The binder covers a largely helical surface of its target, where small alanines lie among tyrosines and charged side chains, and a loop and a short strand border the helices. The target is a PASTA domain-containing protein from Micrococcales, and the sequence shown may be only one domain of it. The binder is a nanobody. All the structures and all the binding outcomes below were computed; none was measured.

Target sequence: MSLREKWADQERERQAANEERVRVREAERAKEAYKNSPVGLAETAYQNGDQFFQVEMEVSSLAGSHSSFGSSENRLVQAASTAVTLGQIEALGWHLEHAGYVFVETGSTSTNRVLATGQGVVTKGHVAGIYLFRRAGQKKI

Starting nanobody: EVQLVESGGGLVQAGGSLRLSCVASGIIISKSAMAWYRQPPGNERDWVATIGYGKTAYADSVKGRFTVSRDNAKNTLYLQMNSLEPEDTATYYCWDLRNFIWGQGTLVTVSS

Computed backbone of the complex, before any changes:
């Protein structure tokens, strides 16, 4: 085996090791993200024997933009499908007891209008749903 | 060592049926919430079904066509897929929600 072939093999091995390192880091990140997700928190609470589980989820967000003409718009943007997530939580052995909704303002920005007087204002925030679950009875299988 | 091994995938015509299996070792599946996910070619993994502690839940796209179940004596999770459509083409993965463990996947191809 030539020295060139040995160096090519070493580079291939180095690249494979780096790709594995990236893969492991991404997997660890995904696991932590899951643990902190509503479904992951529900699983942890169930395994802990909790009788109630409460979670906050962003239902929609208020997003806005400024145009070159100085106008602004604010709109609610659906964050994620909470209905799917609630169904997944109930499948884990929970029953949805109560839901409450609040708007959480996180800030605003303003800019001068190009063709008109005054300022355009962009409000930032979101609607949070607060969901209380009760441990459902476990049926025999 | 915890392992999940999916099987039962293959090529099937639209309208057909397949039954996927996920054999577990190193864990007791009756003590875990289990799920099926699928990854269509070139897309992200999508949730299909969950079987928890006496309850099941399904994605709207598969409700009424797919059934998740488990056989605790065989430590095996099943996904019965009926009335298959070309949009069901994907690699199907078994997931252990408690232990954060994925299987290797089994490919399902539904031809029109």
């Amino acid at each position: 085996m030539s020295l060139r072939e040995k160096w090519a093999d070493q580079e291939r091995e180095r690249q494979a090791a780096n790709e594995e390192r990236v893969r492991v880091r991404e997997a660890e990140r995904a696991k932590e993200a899951y643990k902190n997700s509503p479904v992951g928190l529900a699983e942890t609470a169930y395994q802990n024997g909790d009788q109630f589980f409460q979670v906050e989820m962003e239902v929609s967000s208020l997003a806005g933009s400024h145009s070159s003409f100085g106008s602004s718009e604010n709109r609610l943007v659906q964050a994620a499908s909470t209905a799917v997530t609630l169904g997944q939580i109930e499948a884990l052995g929970w029953h949805l007891e109560h839901a409450g909704y609040v708007f959480v303002e996180t800030g605003s920005t303003s800019t001068n209008r190009v063709l008109a007087t005054g300022q355009g204002v962009v409000t930032k925030g979101h609607v949070a749903g607060i969901y209380l679950f009760r441990r459902a009875g476990q049926k025999k299988i | 060592e915890v392992q999940l091994v999916e099987s039962g995938g293959g090529l099937v015509q639209a309208g057909g049926s397949l039954r996927l299996s996920c054999v577990a070792s190193g864990i007791i599946i009756s003590k875990s919430a289990m799920a099926w996910y699928r990854q269509p070619p070139g897309n992200e993994r999508d949730w299909v079904a969950t079987i928890g502690y006496g309850k099941t839940a399904y994605a709207d796209s598969v409700k009424g066509r797919f059934t998740v179940s488990r056989d605790n004596a065989k430590n095996t999770l099943y996904l019965q897929m009926n009335s298959l459509e070309p949009e069901d083409t994907a690699t199907y993965y078994c997931w252990d929600l408690r232990n954060f463990i994925w299987g290797q996947g089994t490919l399902v191809t539904v031809s029109s």

Numbering runs sequentially along each chain and does not follow an antibody scheme. In the starting model, three parts of the nanobody met the target. Framework residue W47 packed on target V84 and Q88. In CDR2, Y53 hydrogen-bonded to target E43 and Q47 and packed on Y46 and L92, while T50 and K55 packed on A91 and G52 shared a backbone-to-backbone hydrogen bond with A91. In CDR3, W95 and F100 packed on target Y34, F100 also covered A30 and K31, R98 packed on Q47, and the backbone of L97 hydrogen-bonded to Y34.

### T56W

This mutation replaced a small polar residue near the end of CDR2 with a large aromatic one. The mutant scored above the starting design and became the current lead. Its direct contacts hardly explain this: T56 only grazed target A91, and W56 did the same. The changes lay nearby, where K55 gained packing on target E90 and G93, and Y53 exchanged its packing on L92 for a backbone-to-backbone hydrogen bond with that residue. The tryptophan may have acted indirectly, through the shape of the loop.

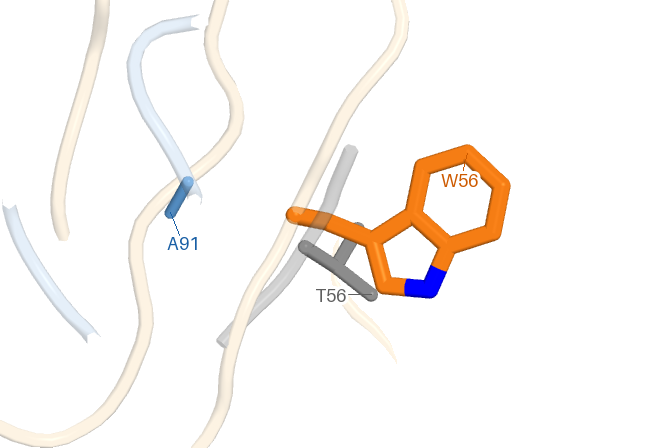
Close-up of T56W, with the old side chain in gray, the new one in orange and target residue A91 in blue. Here and below, any dashes link polar atoms that lie close in one sampled model; the text goes by what most predictions agree on, which may be fewer bonds.

### Y53M

Here the CDR2 tyrosine facing the target's helices became methionine. The mutation is predicted to be strongly damaging, and the lead stayed as it was. Y53 had hydrogen-bonded to target E43 and Q47, packed on Y46 and paired backbone to backbone with L92. The mutant gave no reliable model of its contacts. Methionine cannot hydrogen-bond as the tyrosine hydroxyl does, which probably left the polar E43 and Q47 poorly served.

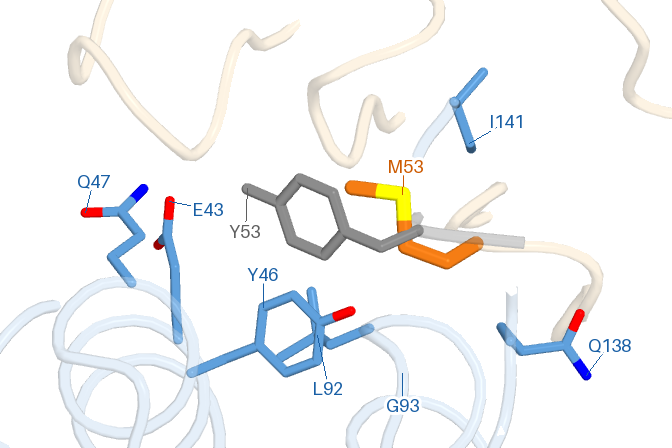
Close-up of Y53M with target residues E43, Y46, Q47, L92, G93, Q138 and I141.

### Y53N

The same tyrosine was next changed to asparagine, a short polar residue. Predicted binding was reduced, though less severely than with methionine, and the mutation was not kept. N53 still packed on target Y46, and its side chain hydrogen-bonded to the backbone of L92, but the bonds to E43 and Q47 were gone. Asparagine is polar but much smaller than tyrosine, so it was probably too short to replace what was lost.

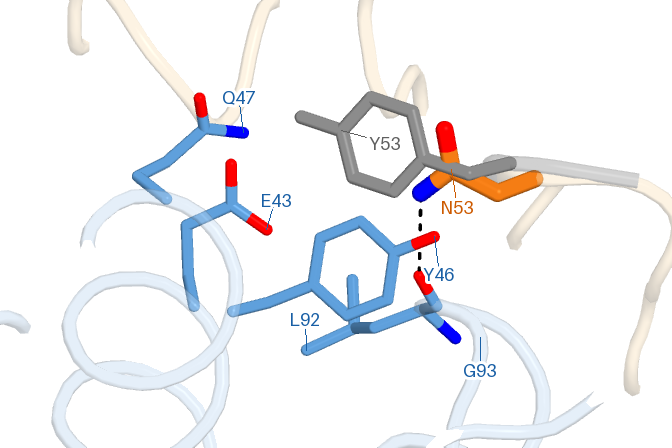
Close-up of Y53N with target residues E43, Y46, Q47, L92 and G93.

### K55F

In this mutant a charged CDR2 lysine became phenylalanine. Predicted binding was essentially unchanged, and K55 was retained in the lead. The lysine had packed on target E90, A91, G93 and A136, and its side chain had hydrogen-bonded to the backbone of W94. F55 kept the packing on A91, G93 and A136 but lost E90 and the hydrogen bond. The hydrophobic ring may have made up for the missing polar contacts on this alanine- and glycine-lined patch.

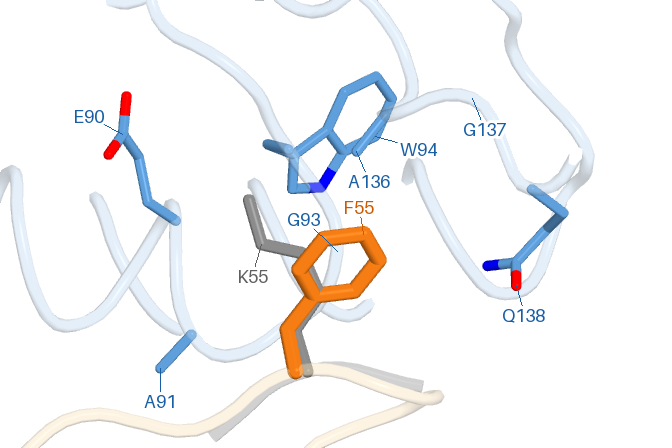
Close-up of K55F with target residues E90, A91, G93, W94, A136, G137 and Q138.

### G52W

This mutation put the largest side chain at a CDR2 glycine. The modelled interface deteriorated badly, and the lead did not change. G52 has no side chain, and its backbone had hydrogen-bonded to the backbone of target A91. With W52, the model no longer placed the contacts reliably. The likeliest reason is size: a residue whose backbone lies this close to the target leaves little room for a bulky ring.

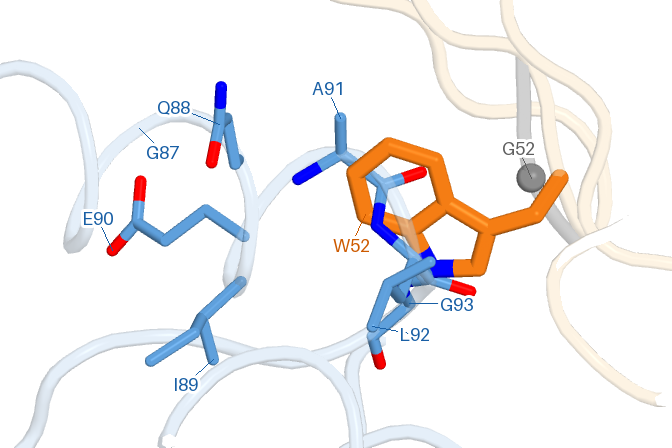
Close-up of G52W, laid onto the earlier design's pose, with target residues G87, Q88, I89, E90, A91, L92 and G93.

### K31H

A CDR1 lysine of the nanobody was changed to histidine. The mutant scored level with the current lead, so the mutation was tolerated but not carried forward. Binder K31 had only a marginal contact with target Q47, and H31 had no more. The one other difference was that K55 no longer packed on target A136. A position this peripheral probably has little influence on the interface.

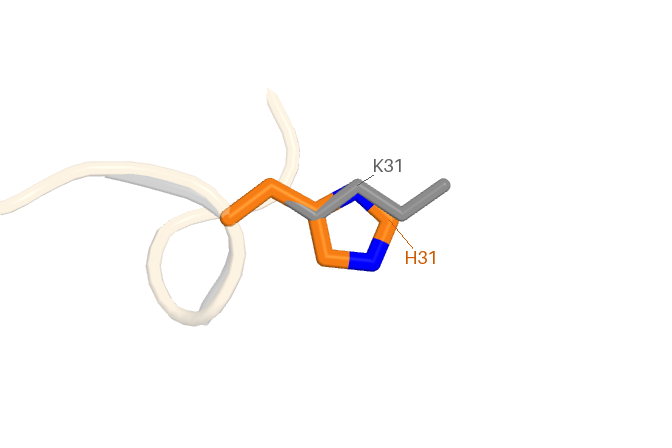
Close-up of K31H, where no target residue is close enough to be drawn.

### L97I

In CDR3, leucine was exchanged for isoleucine, a residue of the same size but a different shape. The mutation is computed to be favorable, and T56W/L97I became the current lead. L97 had made only slight contacts with target Y34, V39, E43 and L92, whereas I97 packed firmly on E43 and L92. W95 also gained a hydrogen bond to Y34, and Y53 regained its packing on L92, although G52 and Y53 lost their backbone bonds to the target. The branched side chain probably fitted this small pocket more closely.

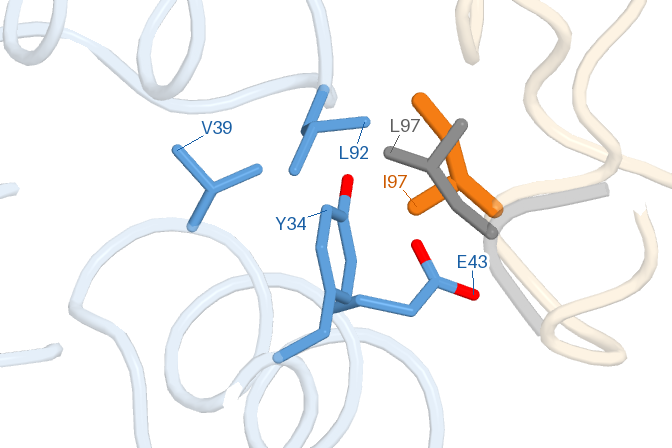
Close-up of L97I with target residues Y34, V39, E43 and L92.

### T50S

This CDR2 mutation removed a single methyl group. The mutant scored below the current lead and was set aside. T50 had packed on target A91, which S50 only grazed. Backbone bonds from G52 to A91 and from Y53 to L92 returned, but W95 lost its hydrogen bond to Y34, and F100 its packing on K35. The missing methyl plausibly weakened the hydrophobic contact with the alanine.

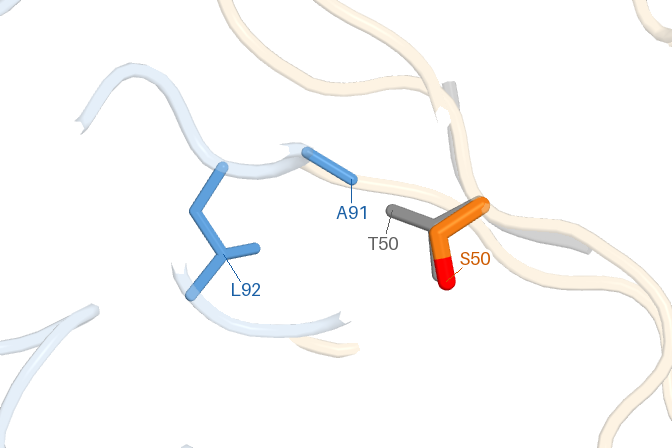
Close-up of T50S with target residues A91 and L92.

### G54Q

A second CDR2 glycine, one without steady target contacts, was replaced by glutamine. The mutation is computed to be unfavorable, and G54 was kept. Q54 made only slight contacts with target A136 and G137, while W95 lost its hydrogen bond to Y34. A long polar side chain probably gained little from such small, nonpolar neighbors.

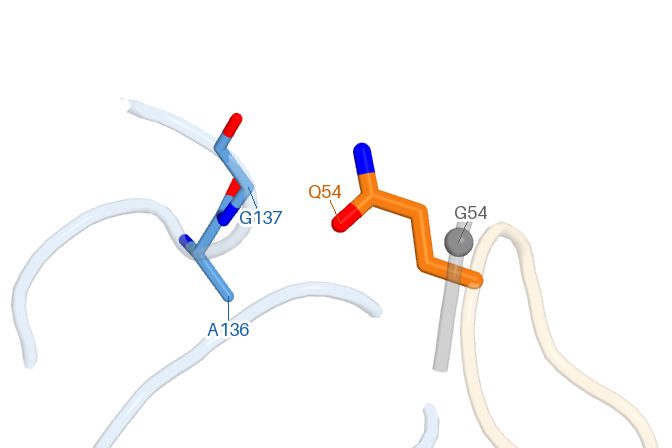
Close-up of G54Q with target residues A136 and G137.

### G54R

Arginine was then placed at the same glycine. Predicted binding was again reduced, and the lead was unchanged. This was despite new contacts: R54 packed on target A136, and K55 formed a salt bridge with E90, at the cost of its side-chain hydrogen bond to the backbone of W94. The contacts do not explain the loss, though glycine's flexibility may matter here.

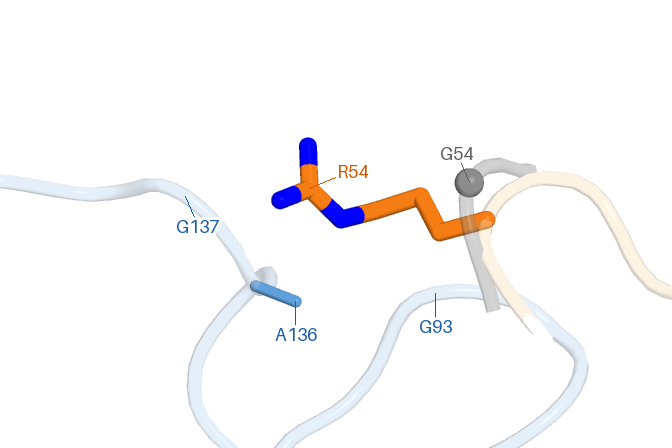
Close-up of G54R with target residues G93, A136 and G137.

### G52M

The glycine at position 52 was tested again, this time as methionine. The mutation is predicted to be highly damaging, and the lead kept its glycine. G52 now had only a marginal contact with target A91, and the M52 mutant gave no dependable model of its contacts. Methionine is flexible and slimmer than tryptophan, yet it fared no better in kind, which again suggests a lack of room for a large side chain.

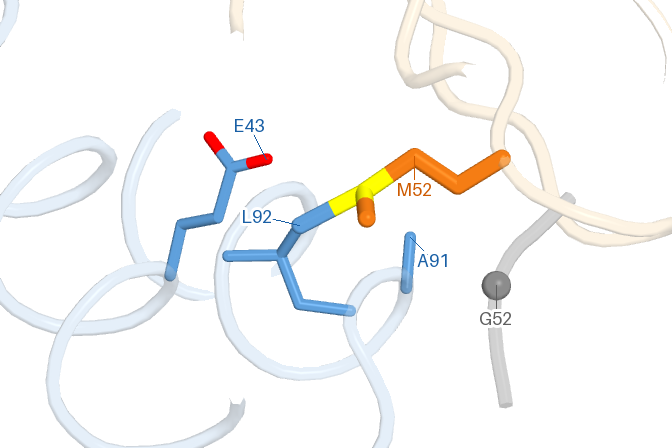
Close-up of G52M with target residues E43, A91 and L92.

### Y53R

This mutation replaced the central CDR2 tyrosine with arginine. It is predicted to be advantageous, and T56W/L97I/Y53R became the current lead. Y53 had hydrogen-bonded to target E43 and Q47 and packed on E43, Y46 and L92. R53 formed a salt bridge with E43, packed on Y46, L92 and G93, hydrogen-bonded through its side chain to the backbone of L92, and paired backbone to backbone with A91. Elsewhere, K55 gained a salt bridge with E90, while T50 lost its packing on A91. A positive charge facing the acidic E43 is the simplest explanation.

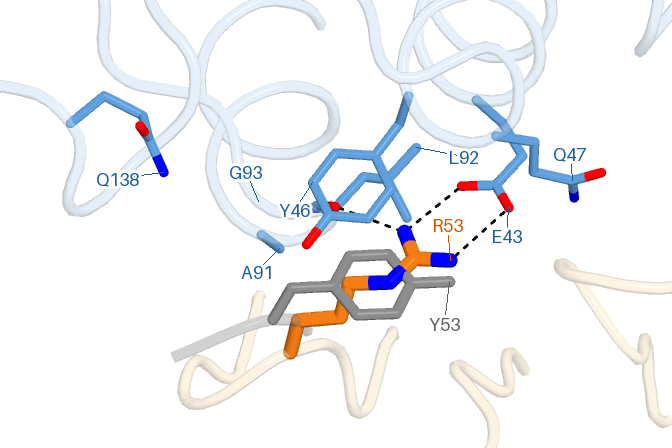
Close-up of Y53R with target residues E43, Y46, Q47, A91, L92, G93 and Q138.

### W56T

Position 56 was returned to its original threonine within the current lead. The modelled interface deteriorated, and W56 was retained. Neither residue had a steady contact with the target. The differences were remote: R45 lost its packing on target A30, F100 its packing on E43, and W102 its side-chain hydrogen bond to the backbone of A27, while W95 and I97 gained contacts with Y34. The benefit of tryptophan therefore appears to be indirect, and its cause remains unclear.

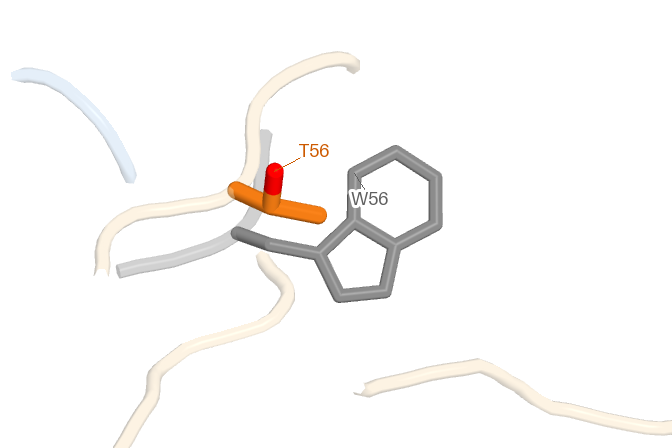
Close-up of W56T, where no target residue is close enough to be drawn.

### R53H

Arginine 53 was changed to histidine, which is aromatic and can hydrogen-bond. The mutant scored below the current lead, so R53 stayed. H53 hydrogen-bonded to target E43 and Q47 and packed on E43, Y46 and L92, but the salt bridge with E43 was lost, as was the one between K55 and E90. Histidine is mostly uncharged at neutral pH, so it was probably a weaker partner for the glutamate.

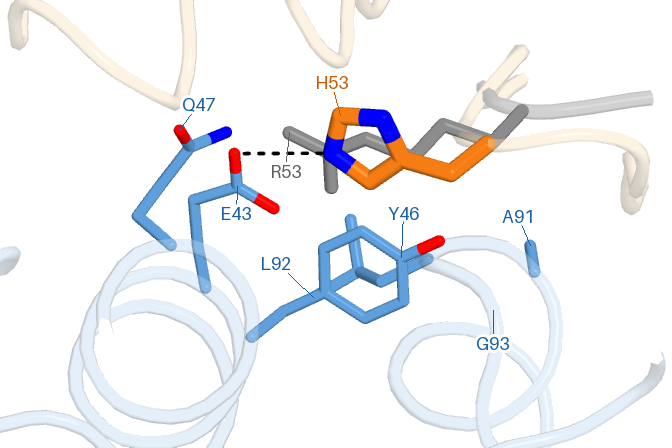
Close-up of R53H with target residues E43, Y46, Q47, A91, L92 and G93.

### M34K

This mutation placed a charged lysine at a CDR1 methionine. Predicted binding was sharply reduced, and the mutation was rejected. Neither M34 nor K34 had a steady contact with the target, but Y37 lost its packing on target Y34, R45 on A30 and F100 on E43. The methionine probably helps to pack the nanobody's own interior, where a charge would be poorly accommodated.

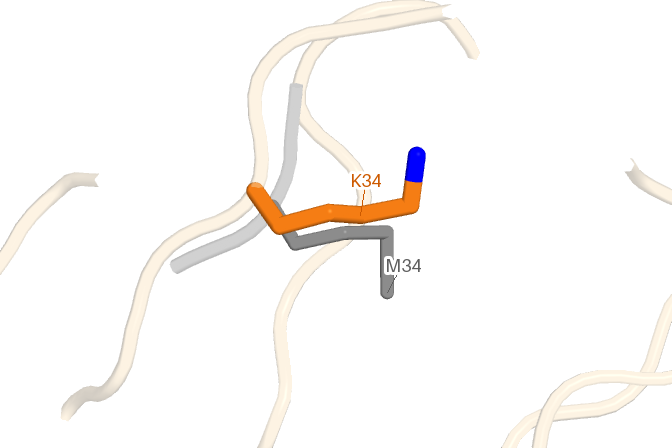
Close-up of M34K, where no target residue is close enough to be drawn.

### W95E

In CDR3, a tryptophan was replaced by glutamate. The mutation is computed to be severely unfavorable, and W95 was kept. W95 had packed on target K31 and Y34; the mutant gave no trustworthy contacts. Glutamate could in principle attract the lysine, but it offers no aromatic surface for the tyrosine, and that loss probably mattered more.

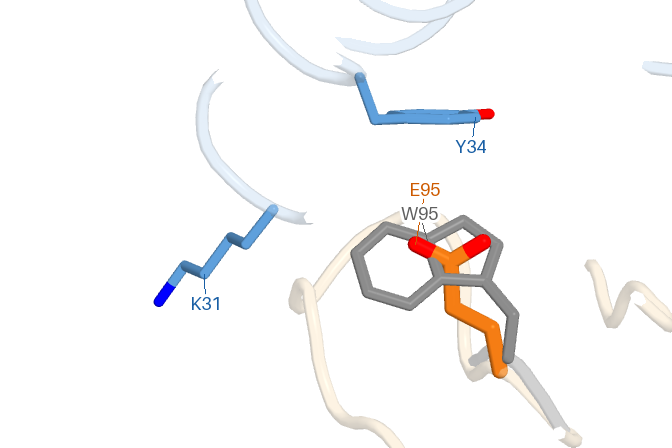
Close-up of W95E, laid onto the earlier design's pose, with target residues K31 and Y34.

### The best design and what the target favors

The best design was T56W/L97I/Y53R, which scored far above the starting nanobody.

Final nanobody: EVQLVESGGGLVQAGGSLRLSCVASGIIISKSAMAWYRQPPGNERDWVATIGRGKWAYADSVKGRFTVSRDNAKNTLYLQMNSLEPEDTATYYCWDIRNFIWGQGTLVTVSS

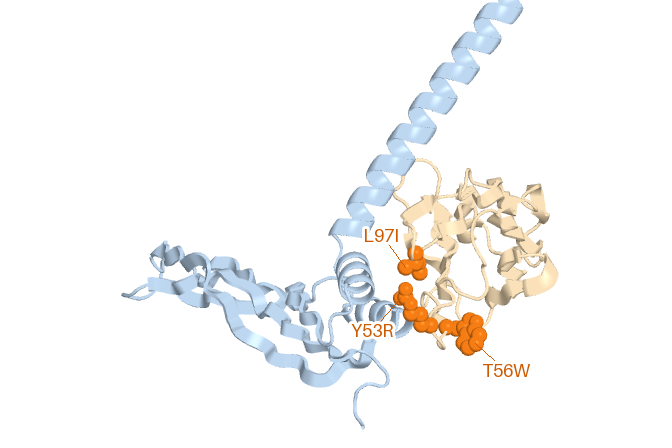
The whole final complex, with the target in pale blue, the binder in pale orange and the side chains that differ from the start as orange spheres.

The predictions favor a binder that answers this surface's charges and covers its tyrosines and alanines. Position 53 carried much of the interface. It favored a long, positively charged side chain reaching target E43; tyrosine was second to arginine, and methionine was a poor choice. In CDR3, position 95 favored a broad aromatic residue over K31 and Y34, and position 97 favored isoleucine against E43 and L92.

Position 52 is best left as glycine, since both large replacements were heavily penalized, and glycine was also preferred at position 54. Threonine was better than serine at position 50, although its packing on A91 was absent from the final model. Tryptophan was favored at position 56 in two different backgrounds, for reasons the contacts do not show. Positions 31 and 55 tolerated the single change tried at each. A charge at position 34 is best avoided, even though that residue does not touch the target.